Client: What surface does the binder cover on my target, a plasmid stabilization system protein from Pseudomonadota?

Target sequence: MKPAVFHPEALAELQEQAVFYEERSAGLGERFAVQVEAAVSLAVSMPGIGSPYRHGTRRVLPKDFPHSVVYREMADSLVILAVAPFKRKPAYWRHRK

Starting binder: MSRRDRRLIRRYLRRFRRRARRAIRRALRRGRSPREIFFILVRAILEFLRPLRRSIDSDEVREELRELALEEAARMIEEVMRR

Predicted starting complex, target first:
Amino acid sequence: MKPAVFHPEALAELQEQAVFYEERSAGLGERFAVQVEAAVSLAVSMPGIGSPYRHGTRRVLPKDFPHSVVYREMADSLVILAVAPFKRKPAYWRHRK
Amino acid sequence: MSRRDRRLIRRYLRRFRRRARRAIRRALRRGRSPREIFFILVRAILEFLRPLRRSIDSDEVREELRELALEEAARMIEEVMRR
Repeated sequence: MKPAVFHPEALAELQEQAVFYEERSAGLGERFAVQVEAAVSLAVSMPGIGSPYRHGTRRVLPKDFPHSVVYREMADSLVILAVAPFKRKPAYWRHRK
Repeated sequence: MSRRDRRLIRRYLRRFRRRARRAIRRALRRGRSPREIFFILVRAILEFLRPLRRSIDSDEVREELRELALEEAARMIEEVMRR
């Protein structure tokens, strides 16, 4: 199984979005983080499970949250490029490698 | 921002660093992957910020604590990734 590697901007998105949800309701940020973690674990265990997406990526959706975990499989790793809110511009993350 | 506020900020961040680093060391001893440690750190950030709404009235101080905690977490992640 290839290790998951977060692009620094994707990790920042995870942290900032979790904080945003927690500020709205106690415990919601923790639920968000749990669902993102489950989505990443699924992608790591089954890299082909995500839907084909833009720029040679795939995406999996955390349960109950309007975000995409955007990833690309590399030879030695699975790179998490974004934890992308549905309402952001499509492929705003496209320059991330 | 007052001198008292700055002292408060430093005290809170020192406690956050101490607790977060302890959680990371514990996770490393248990053989957790870097990925798992990232999520442990997210949880540590949330646990740090949650009580601030009741304990700190100033939006400015709370926002500063949030920003500095995120910066501290980024440094800790860099340290984990160097292993």

Consultant: Mainly two helices and a neighboring strand. The target offers a hydrophobic patch, including F6, L11, L14 and V19, bordered by acidic E22, E23, E30 and E37. The binder's second helix lies across it, supported by the third. All structures and binding effects here are computed, not measured.

Client: What does L49Y do to the starting binder?

Consultant: Predicted binding is much weaker. Binder L49, on the second helix, rests against target V19, whereas the tyrosine variant has no reliable placement. A larger ring with a polar tip may fit poorly there. The starting design remains the incumbent, the best so far.

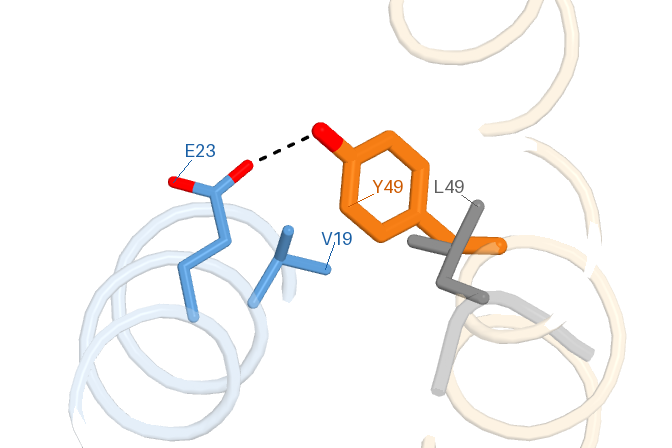
L49Y near target V19 and E23, with the old side chain in gray, the new one in orange and target residues in blue. Here and below, any dashes link polar atoms that lie close in one sampled model; only those that persist from model to model count as bonds in the text.

Client: What about E36D, I45T and L46Y together?

Consultant: Predicted affinity decreases sharply. Binder L46 nestles among target A18, V19, E22, G29 and E30; tyrosine instead meets E22 and E23. Binder T45 gains a hydrogen bond to target Q15, while position 36 has no persistent contact either way. The binder shifts and both its phenylalanines, F38 and F39, leave target F6. That lost packing may outweigh the new bond.

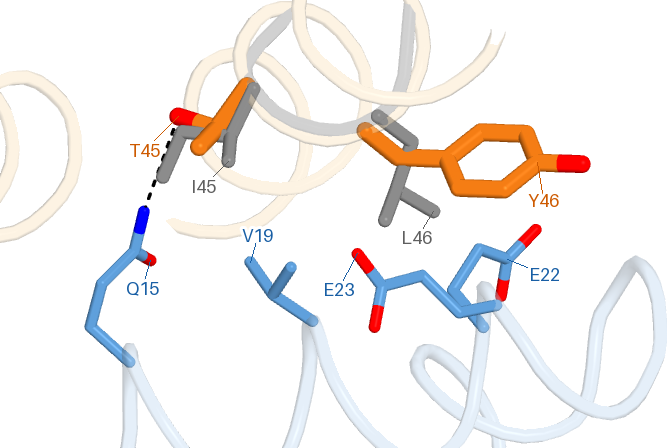
L46Y and I45T with target Q15, V19, E22 and E23, the old binder overlaid on the new pose.

Client: And S33T, I45L and L46V?

Consultant: They are predicted to impair binding severely. Valine at binder position 46 keeps only target E22 from leucine's broad footing, and binder V42 loses target L14. Binder L45 settles against target Q15, while loop position 33 still makes no lasting contact. Valine may be too short, though its effect isn't isolated.

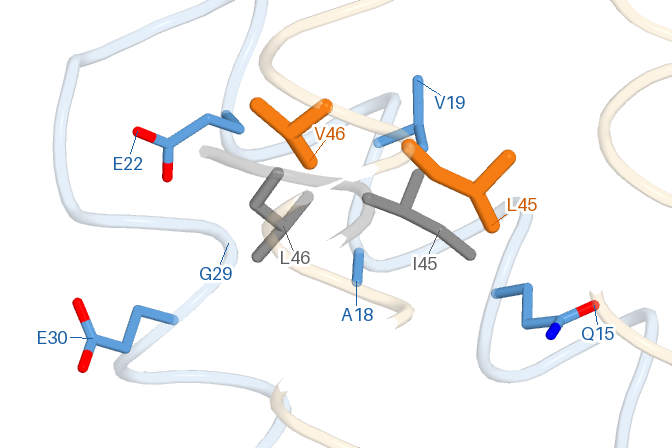
L46V and I45L with target Q15, A18, V19, E22, G29 and E30.

Client: How does L70F fare, on the third helix?

Consultant: It is predicted to destabilize the complex greatly. Binder L70 only grazes target Q15, and phenylalanine presses on both Q15 and V19. However, binder V42, L49 and I77 lose their respective target partners, L14, V19 and L11. The ring may gain its contacts by wedging others apart.

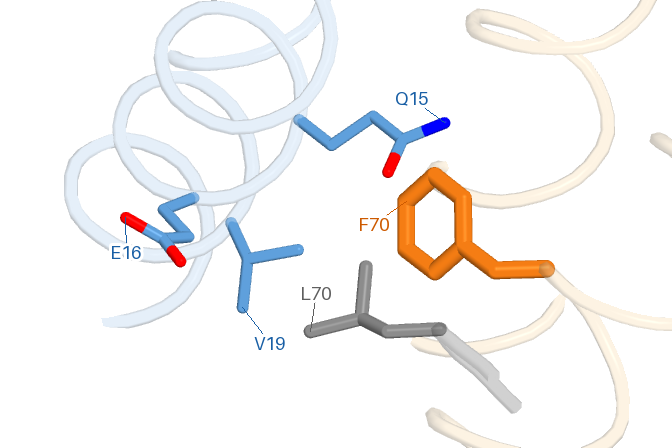
L70F beside target Q15, E16 and V19.

Client: What comes of L41V, L49F and R50N?

Consultant: Predicted binding is far weaker, with no dependable pose. In the incumbent, binder L41 skims target Q15, binder L49 meets target V19, and binder R50 forms salt bridges with target E22 and E30. Neutral asparagine cannot replace those bridges, and position 49 again receives a ring. Either could contribute.

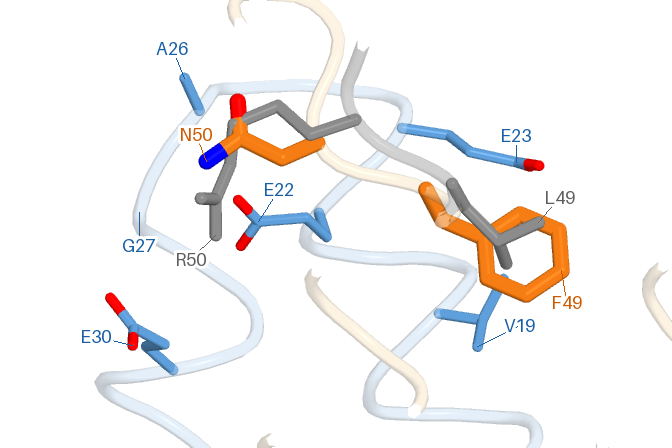
R50N and L49F with target V19, E22, E23, A26, G27 and E30.

Client: What happens with R43E?

Consultant: There is a large decrease in predicted affinity. Binder R43, on the second helix, makes only glancing contact with target E30 and V34. Glutamate lies against E30, bringing two negative charges together, and repulsion is the likely cost. Even a lightly engaged position can matter through its charge.

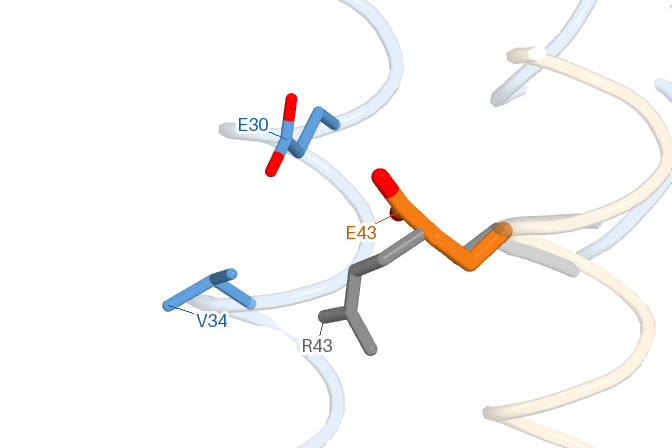
R43E next to target E30 and V34.

Client: And the combination of F38M, F39M and R53Y?

Consultant: That variant is predicted to bind much more weakly. Binder M38 retains target F6 and L11, and position 53 still just brushes target E23. But binder F39 spans target F6, L14, A33, V36 and E37, and methionine keeps only A33 and E37. Binder R50 also loses its bridge to target E30. The thinner hydrophobic packing is a plausible cause, though the substitutions aren't separated.

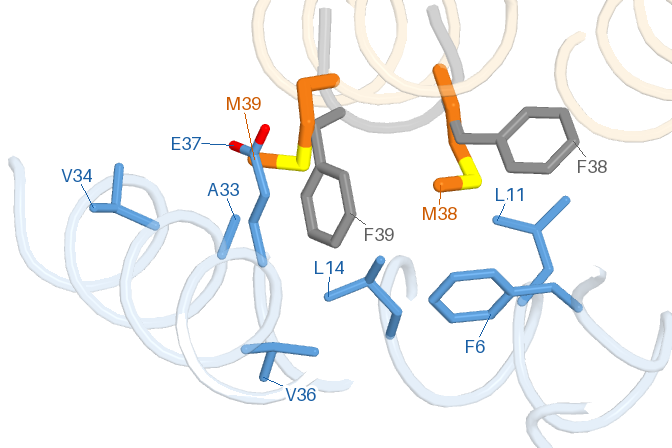
F39M and F38M with target F6, L11, L14, A33, V36 and E37.

Client: What does F39Q do alone?

Consultant: It is predicted to impair binding heavily, and no convincing arrangement emerges. The incumbent's ring sits in a mostly nonpolar pocket that includes target F6, L14 and V36. Glutamine's amide would probably give up water there without finding adequate hydrogen-bond partners.

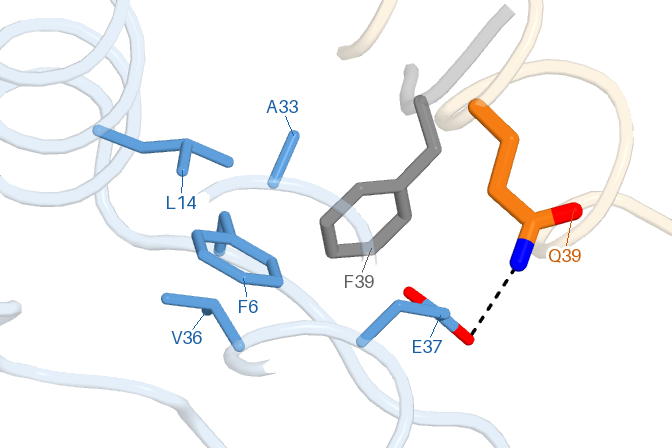
F39Q with target F6, L14, A33, V36 and E37.

Client: How about R66F?

Consultant: Predicted affinity falls steeply. From the third helix, binder R66 leans on target V19 and pairs with target E23. Phenylalanine could offer nonpolar contact but no salt bridge, which may explain the loss. The variant's placement is too uncertain to describe new contacts.

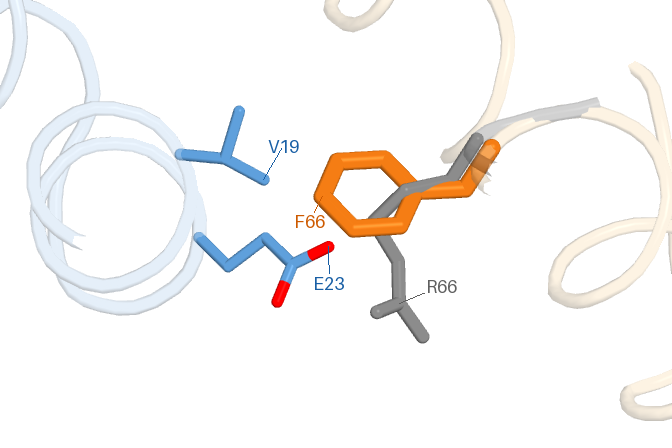
R66F near target V19 and E23, the variant overlaid on the earlier design's pose.

Client: What about F39N, V42S and L46M?

Consultant: Together they are predicted to destabilize the complex severely, leaving no trustworthy pose. Binder F39 and V42 both cover target L14, and both become small polar residues. Meanwhile, flexible methionine replaces binder L46 beside target A18 and V19. Lost hydrophobic cover is a reasonable explanation, but blame can't be apportioned.

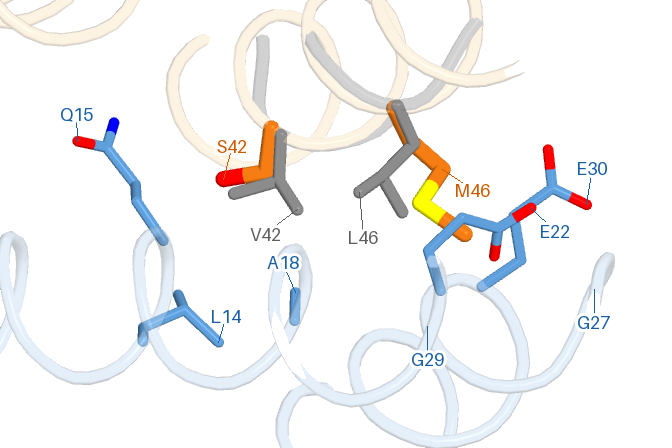
L46M and V42S with target L14, Q15, A18, E22, G29 and E30, the variant overlaid on the earlier design's pose.

Client: And F39I?

Consultant: Predicted binding is much weaker. Isoleucine touches target A33, V34 and E37 but misses F6, L14 and V36, which phenylalanine reaches. Binder F38 also loses target F6, and binder R50 its bridge to target E30. Hydrophobicity alone seems insufficient; the pocket appears to need the ring's shape and reach.

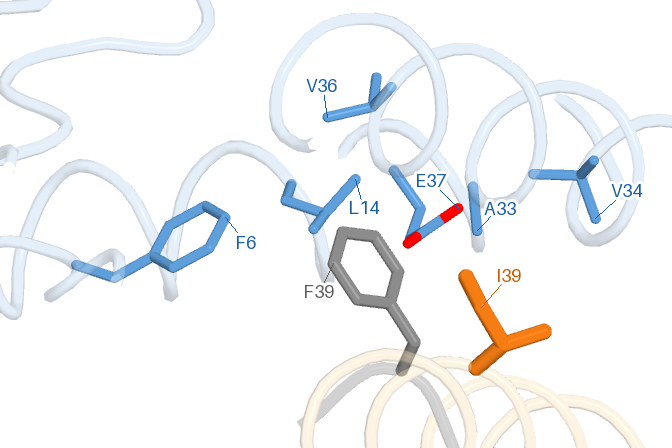
F39I with target F6, L14, A33, V34, V36 and E37.

Client: What does R43Y do?

Consultant: Predicted affinity increases. Where arginine scarcely meets target E30 and V34, tyrosine lies against E30, A33 and V34 and hydrogen-bonds to E37. Its ring supplies a packing surface and its hydroxyl a partner for the acid, without glutamate's negative charge, which probably explains the gain. This variant becomes the incumbent.

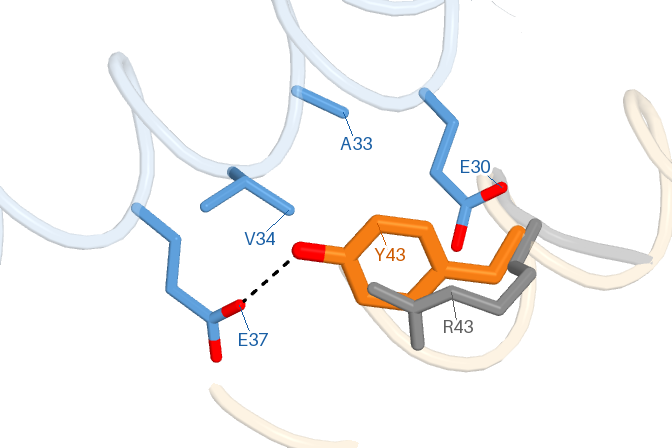
R43Y with target E30, A33, V34 and E37.

Client: What happens on adding L13M, R35S and R66K to that?

Consultant: Predicted binding is stronger. At binder position 35, serine gives up arginine's hydrogen bond to target S41, keeps A4 and gains F6. Binder K66 preserves the contact with target V19 and the bridge to E23, and now packs against E23 too. Binder position 13, on the first helix, has no regular target contact before or after. The gain comes despite binder E63 approaching the like-charged target E23. No substitution can be credited alone, and all three join Y43 in the incumbent.

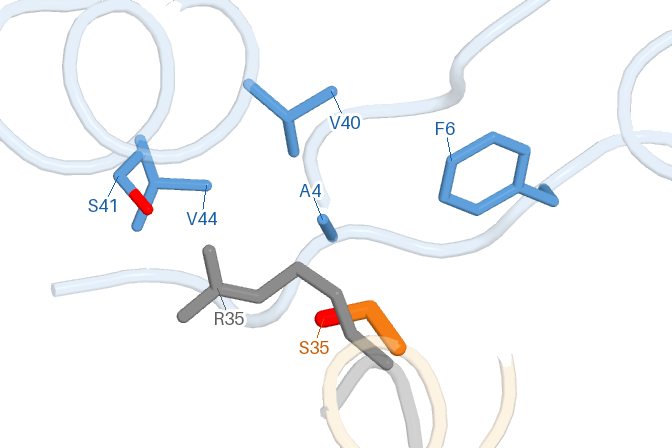
R35S with target A4, F6, V40, S41 and V44.

Client: How does F39W compare with this incumbent?

Consultant: It is predicted to impair binding. Tryptophan touches the same target residues that phenylalanine now does: F6, L14, V36 and E37. Binder S35 loses target F6, while binder F38 and L70 gain target L14 and Q15, respectively. The contacts don't clearly explain the decline, though the larger ring may nudge its neighbors.

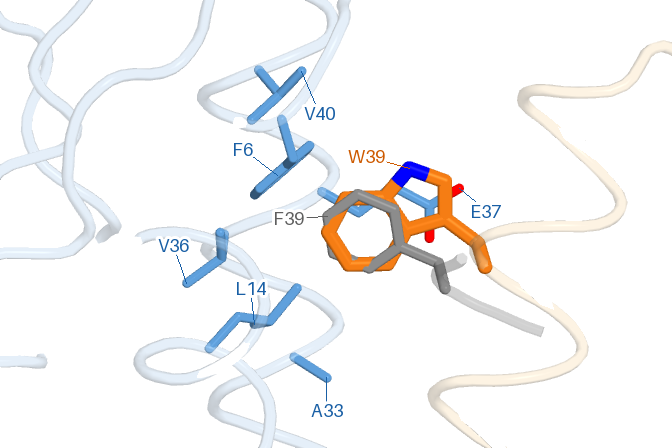
F39W with target F6, L14, A33, V36, E37 and V40.

Client: What about F38H, I45V and L46D?

Consultant: Predicted affinity drops greatly, and the binder has no credible placement. Histidine puts a more polar ring where binder F38 covers target F6 and L11. Aspartate replaces binder L46 near target E22 and E30, inviting repulsion. Binder I45 only skirts target Q15 and V19, so the other two substitutions are likelier causes.

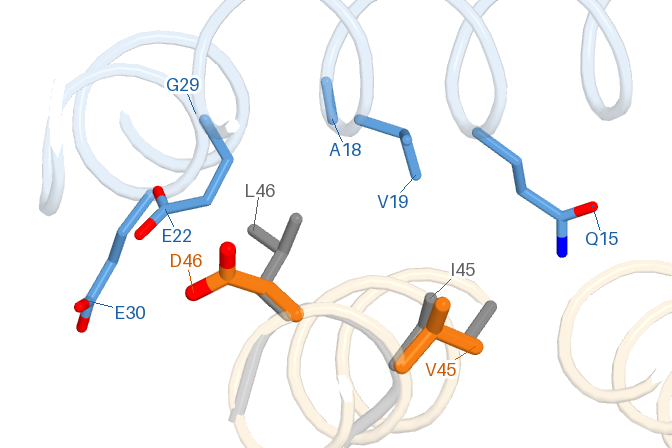
L46D and I45V with target Q15, A18, V19, E22, G29 and E30, the variant overlaid on the earlier design's pose.

Client: And F39H?

Consultant: The complex is predicted to be strongly destabilized. Histidine keeps target F6, L14 and E37 and adds a hydrogen bond to the E37 backbone, but loses V36. That bond apparently doesn't compensate for a smaller, more polar ring in this pocket. The incumbent stands.

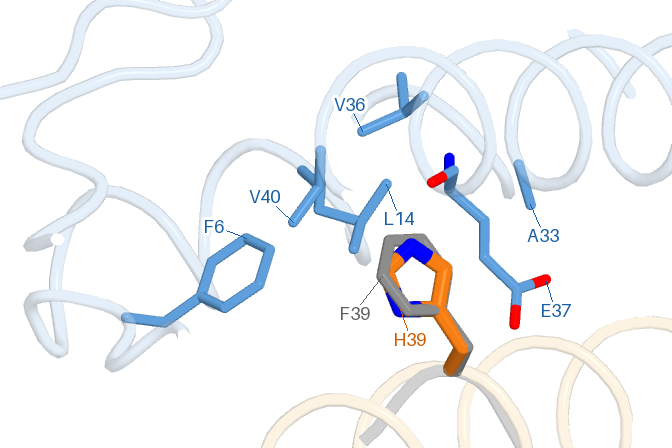
F39H with target F6, L14, A33, V36, E37 and V40.

Client: Which design is best overall?

Consultant: The one carrying L13M, R35S, R43Y and R66K. Its predicted binding is far stronger than the starting binder's, and its interface is modelled with confidence.

Final binder: MSRRDRRLIRRYMRRFRRRARRAIRRALRRGRSPSEIFFILVYAILEFLRPLRRSIDSDEVREELKELALEEAARMIEEVMRR

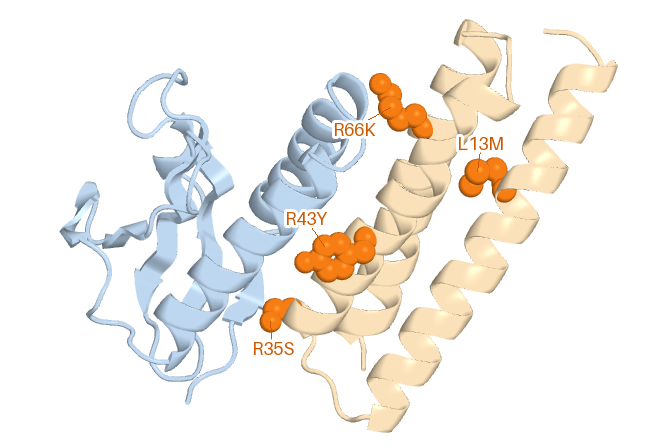
The whole final complex, with the target in pale blue, the binder in pale orange and side chains that differ from the start as orange spheres.

Client: So what does this target want from a binder?

Consultant: The predictions favor a closely fitted hydrophobic center. Phenylalanine suits binder position 39, against target F6, L14 and V36; smaller, polar and larger replacements all fare worse. Binder F38, V42, L46, L49 and I77 extend that packing across target F6, L11, L14, A18 and V19, although the evidence for 38, 42 and 46 comes from combined substitutions, and 77 is never varied.

Along the acidic border, they favor tyrosine at binder position 43, reaching target E37, and positive side chains at 50 and 66, pairing with target E22, E30 and E23. Serine at 35 and lysine at 66 are supported only as part of a group. The predictions argue against acids facing target E30, bulky rings at binder positions 49, 66 and 70, and trading hydrophobic packing for an isolated hydrogen bond.